# Fitting a helical minibinder to a mycobacterial NTF2 family protein

The target was a nuclear transport factor 2 (NTF2) family protein from Mycobacteriaceae, possibly a single domain of it. The site combined a largely hydrophobic surface of strands and an adjoining helix with an exposed loop and a helix near the C-terminus.

Target sequence: MSTAISDETAVRNLISSYAHAADDGDGDALAELFVDGGDGIQSLGLSIKGTDKLAALIKGIYDANLKHLQINSVIDIDGDTASAVSDLVVQAVVPDAGWQTIAQGRYHDDMVRKVGRWQFVKREIVWHRATPSEVADQLRELMAGGA

The starting design was a minibinder of 94 residues in three helices: SDAAAIIEFFKLMALVEQIKWMFEDAIDSIDDLEQKIELLELMDAAAKRLLRLLRRRLRKSKDPDFKEFYRAMIKEVKKNRRDIRRELRKARRR

Binder helix 1 ran from target I61 and I102 past W127 to the loop at H128 to A130. Helix 2 lay against target L139 and M143, and helix 3 covered target L46 and I48. All structures and binding changes described here came from computational prediction, not from experiment. Each candidate was built from the best design so far and compared with it, and replacement positions always refer to the binder.

## The strand surface and its surroundings

The first candidate changed I to L at position 7, where the isoleucine had packed against target A92 and I102. Compared with the starting design, the computed effect on binding was negative. L7 kept I102 but lost A92, and binder K11 also left I102. Since the two side chains are isomers, shape probably mattered more than size.

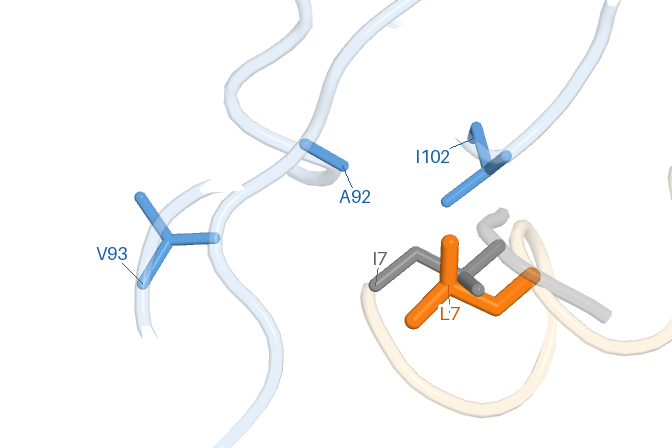
I to L at binder position 7 near target A92, V93 and I102, with the old side chain in gray, the new one in orange and target residues in blue. The close-ups each come from a single predicted structure, whose polar contacts are dashed; the text follows the consensus of the predictions, so the two can differ.

The next candidate combined I to L at position 7 with F to L at position 69, whose ring had rested on target L46 and I48. With both replacements, the complex was predicted to form much less readily. L7 again missed A92, and L69 reached only I48. The drop exceeded that of L7 alone, suggesting an added cost from losing the broad aromatic surface.

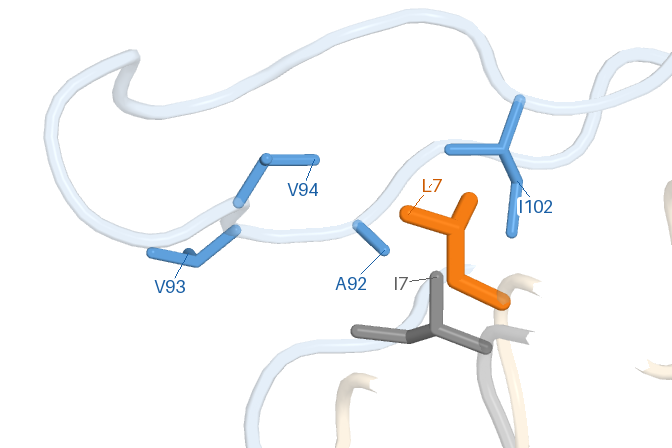
I to L at binder position 7, with target A92, V93, V94 and I102.

Another candidate changed I to V at position 7, shortening the side chain that touched target A92 and I102. In the model, this left the binder worse at binding the target. Like leucine, V7 held only I102. Valine shares the β-branch of isoleucine but lacks one carbon, so reaching A92 appeared to require both the branch and the length.

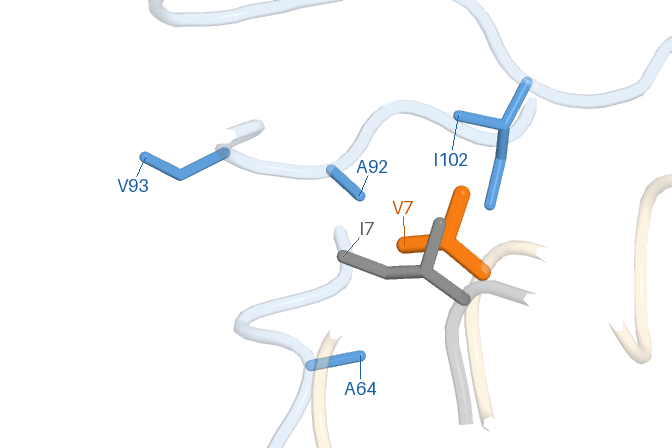
I to V at binder position 7, with target A64, A92, V93 and I102.

Q to T at position 18 was then paired with F to V at position 69. The glutamine had touched target V135, and the phenylalanine target L46 and I48. The prediction flagged a possible large loss of affinity. T18 still met V135, but V69 lost I48, and helix 2 gave up contacts with target L139, L142 and M143. Both new residues are β-branched and tend to destabilize helices, which may have contributed, although their effects could not be separated.

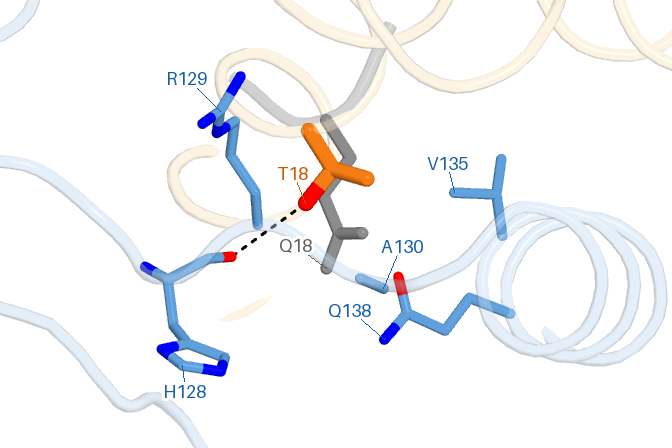
Q to T at binder position 18, with target H128, R129, A130, V135 and Q138.

## The terminal helix and the central patch

The following candidate changed A to F at position 46, where the alanine on helix 2 had sat against target L139 and M143. Its computed effect on binding was strongly negative, and the model could not place the binder with confidence. A methyl group that already touches the target implies closely spaced helices, and there was probably no room for a ring between them.

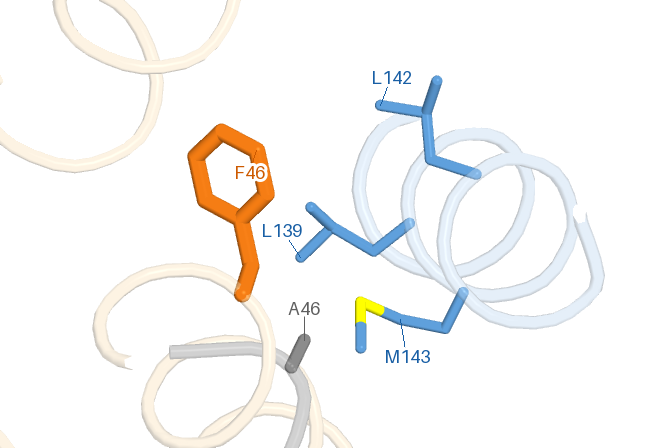
A to F at binder position 46, with target L139, L142 and M143.

F to Q at position 10 came with D to P at position 63. F10 had packed among target I61, L66, I102 and W127, whereas binder D63, in a loop, had only grazed target G60. After these replacements, the modelled complex formed less readily. Q10 retained only I102, and P63 made no lasting contact. A polar amide is a poor match for such a hydrophobic patch, but the proline may also have altered the loop.

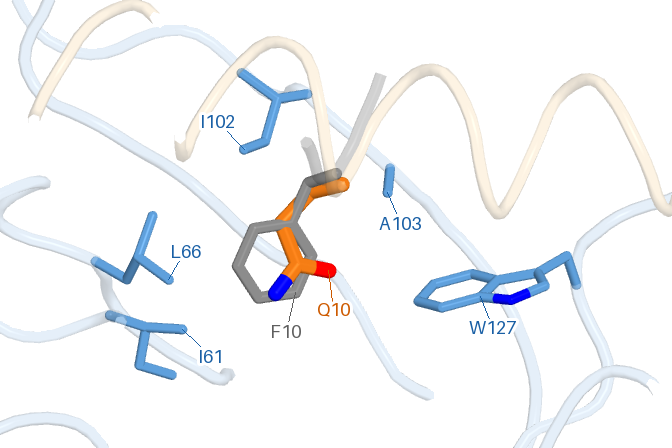
F to Q at binder position 10, with target I61, L66, I102, A103 and W127.

Next came M to L at position 22 and R to K at position 49. The methionine had touched target P132 and V135, while the arginine had packed on target L142 and M143 and hydrogen-bonded to the L142 backbone. In the model, the pair left the binder better at binding, and this became the best design so far. L22 and K49 preserved all these interactions, and binder E68 gained a contact with target L46. Such similar contacts did not explain the gain or show which replacement supplied it.

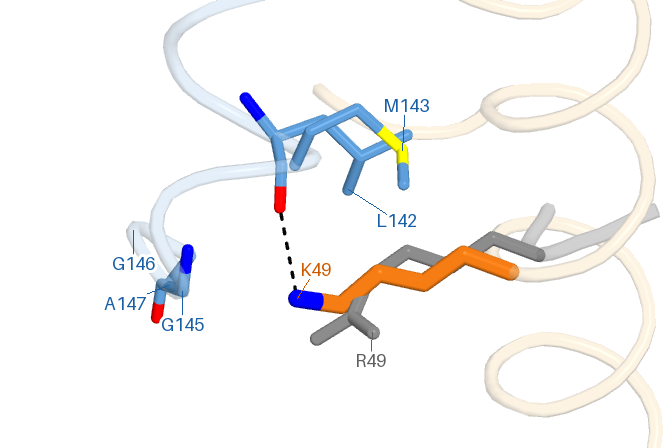
R to K at binder position 49, with target L142, M143, G145, G146 and A147.

With L22 and K49 in place, a candidate changed L to S at position 15. The leucine had only brushed target Q138, L139 and L142. The calculation pointed to a possible large drop in affinity. S15 had no stable target contact, and binder A26 lost target P132. The leucine may have supported neighboring side chains or excluded water, roles that a small polar residue fills poorly.

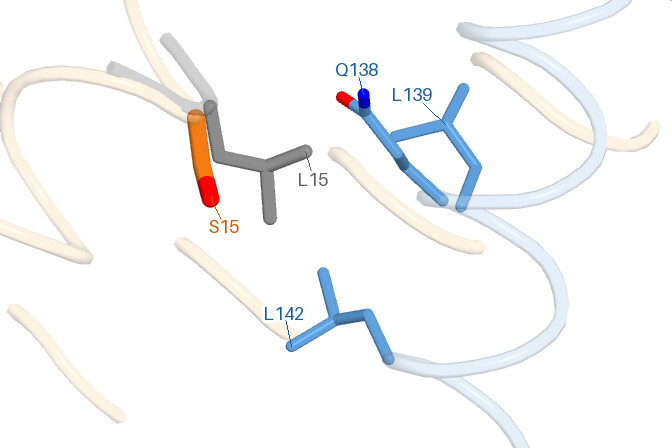
L to S at binder position 15, with target Q138, L139 and L142.

Another changed L to F at position 39, which had made marginal contact with target A136. Against the best design so far, the computed result was strongly negative for binding. F39 found no steady partner on the target, binder L42 lost A136 and L139, and binder A26 lost P132. The larger ring seemed to disturb how the binder sat against the terminal helix.

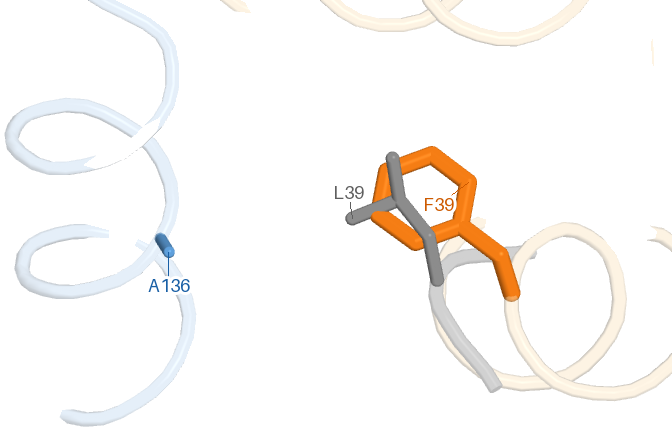
L to F at binder position 39, with target A136.

## The loop and the flanks of the site

Q to F at position 18 was tested with L to T at position 50. In the best design so far, Q18 had hydrogen-bonded to the backbone of target H128 and A130 and packed on V135, while L50 had lightly touched target L142. The complex was predicted to form far less readily, and no reliable binding arrangement emerged. Phenylalanine cannot supply those hydrogen bonds, but threonine could also have weakened helix 2, so the cause remained uncertain.

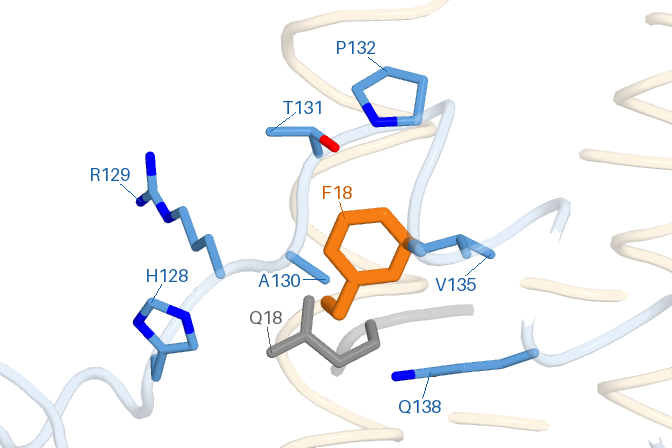
Q to F at binder position 18, with target H128, R129, A130, T131, P132, V135 and Q138.

On helix 3, F to L at position 66 accompanied M to A at position 73. Binder F66 had packed on target I61, and M73 had just reached target L44. In the model, the binder became worse at binding the target. Neither new residue kept a steady target contact. Both side chains were smaller, so one or both probably left hydrophobic surface uncovered.

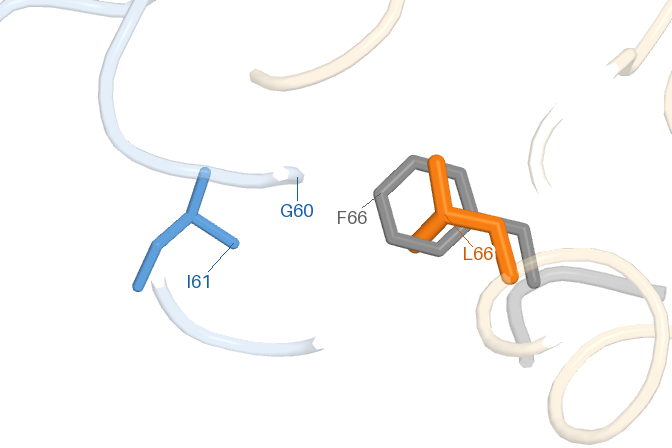
F to L at binder position 66, with target G60 and I61.

The next candidate changed A to Y at position 26, where the alanine had touched target P132. The prediction flagged a possible gain in affinity, and Y26 joined the best design so far. P132 remained its only partner. Aromatic rings often stack well against proline, and this position at the edge of the interface presumably had room for a broader contact.

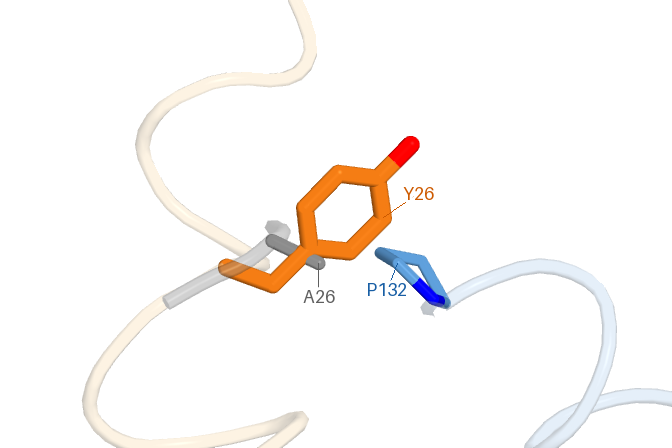
A to Y at binder position 26, with target P132.

Q to N at position 18 then shortened the amide side chain that bonded to the backbone of target H128 and A130 and packed on R129 and V135. The computed effect on binding was positive, and the replacement was kept. N18 preserved those interactions and added packing on A130. Nearby, binder A14 packed on target W127, while E17 gained a hydrogen bond to the W127 backbone and a contact with target L44. The shorter amide likely let helix 1 settle closer without sacrificing its polar partners.

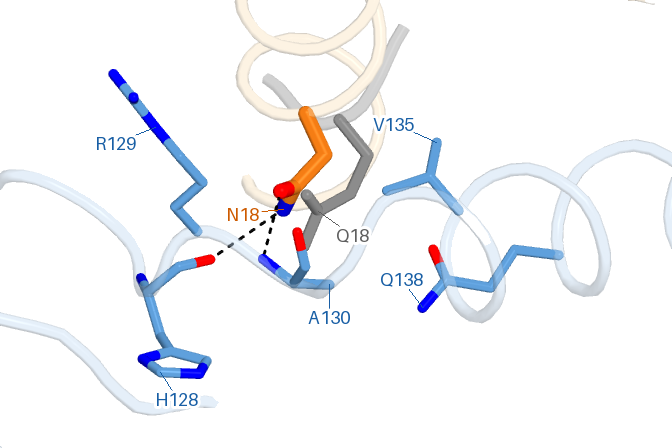
Q to N at binder position 18, with target H128, R129, A130, V135 and Q138.

## The binder's outer helices along the strand edges

D to N at position 25 was combined with F to L at position 69. D25 had formed a salt bridge with target R129, and F69 now touched target S43, L46 and I48. Upon these replacements, the modelled complex formed much less readily. N25 made no lasting target contact, L69 lost S43, and binder F10, K11 and A14 also shed contacts. Neutral asparagine cannot form the salt bridge, which plausibly accounted for part of the loss.

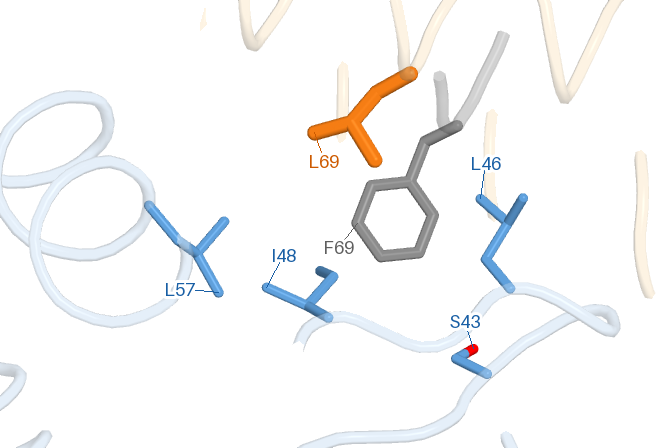
F to L at binder position 69, with target S43, L46, I48 and L57.

A further candidate changed W to S at position 21, where the tryptophan had lain against target R129. In the model, this left the binder far worse at binding. S21 still touched R129, but the hydrogen bonds from binder E17 to the W127 backbone and from N18 to the H128 backbone disappeared. An indole offers arginine a broad face for stacking, and it may have held the neighboring polar contacts in register.

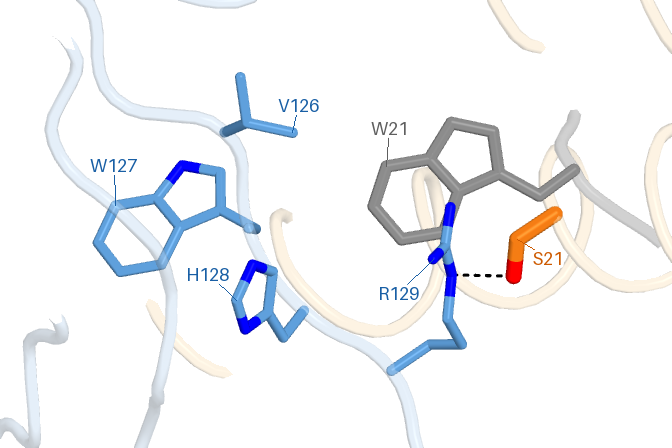
W to S at binder position 21, with target V126, W127, H128 and R129.

F to L at position 69 was also tested alone, removing the ring from target S43, L46 and I48. The calculation indicated a possible loss of affinity. L69 kept L46 and I48 but not S43, and binder D65 traded its contacts with target L57 for a salt bridge with K53. Leucine apparently fitted this surface less well than the ring. The loss was smaller than when N25 was included, supporting a separate role for the charge of D25.

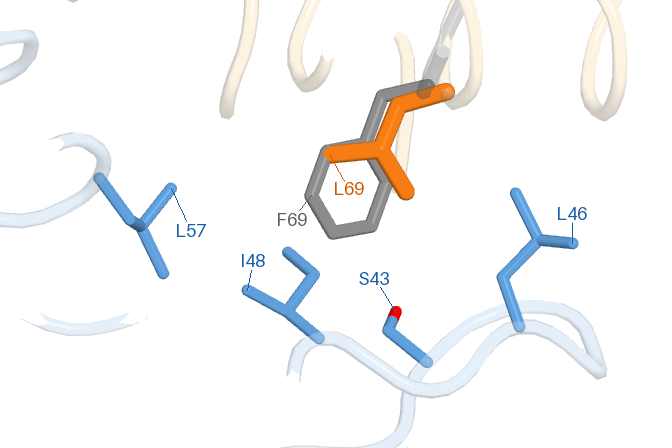
F to L at binder position 69, with target S43, L46, I48 and L57.

D to V at position 65 was paired with F to G at position 69. D65 had packed on target L57 and hydrogen-bonded to its backbone, while F69 had covered target S43, L46 and I48. The computed effect was positive for binding, and both replacements were kept. V65 packed on target I48, A56 and L57, although G69 only skimmed L46. Binder M13, V16 and A72 gained contacts with target S43, L44 and L46, respectively. Valine seemed to take over the hydrophobic role at I48, while removing the ring may have let the helices move closer. Neither replacement was tested alone.

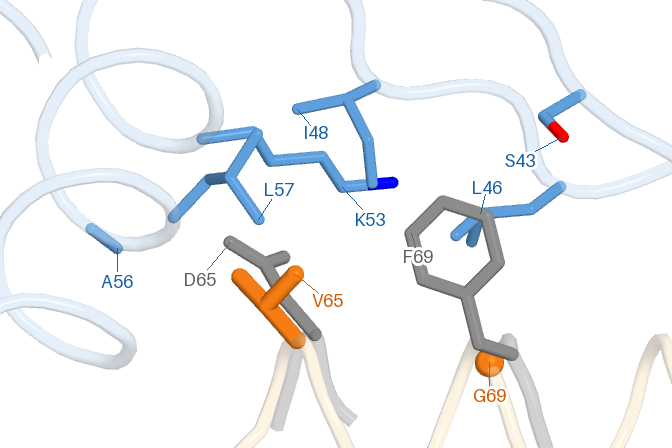
D to V at binder position 65 and F to G at position 69, with target S43, L46, I48, K53, A56 and L57.

## What the target asked of a binder

The best design overall carried N18, L22, Y26, K49, V65 and G69. It was predicted to bind far better than the starting design, with a confidently modelled interface.

Final sequence: SDAAAIIEFFKLMALVENIKWLFEDYIDSIDDLEQKIELLELMDAAAKKLLRLLRRRLRKSKDPVFKEGYRAMIKEVKKNRRDIRRELRKARRR

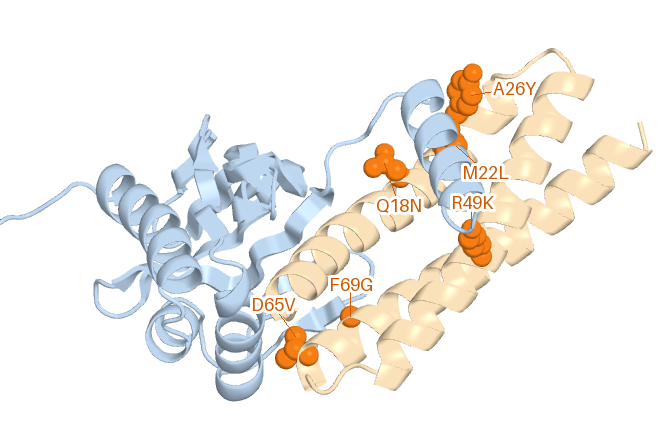
The final complex, with the target in pale blue, the binder in pale orange and side chains that differ from the start as orange spheres.

On the strand surface, the predictions favored well-fitted hydrophobic side chains: binder I7 against target A92 and I102, and F10 against target L66, I102 and W127. At the loop, they favored the short amide of binder N18 for backbone hydrogen bonds, with aromatic W21 and acidic D25 beside target R129. Along the terminal helix, they favored binder Y26 on target P132, leucines at positions 15 and 39, a small residue at position 46, and the pairing of L22 with K49. On helix 3, the preferred arrangement kept F66 and M73 and covered target I48 with V65, accompanied by G69.

The predictions argued against added bulk at binder positions 39 and 46, serine at 15 or 21, leucine or valine at 7, and loss of the charge at 25. They also disfavored shrinking F69 in every candidate that lacked V65, suggesting that the hydrophobic surface around target I48 needed to stay well covered, whichever binder position supplied the side chain.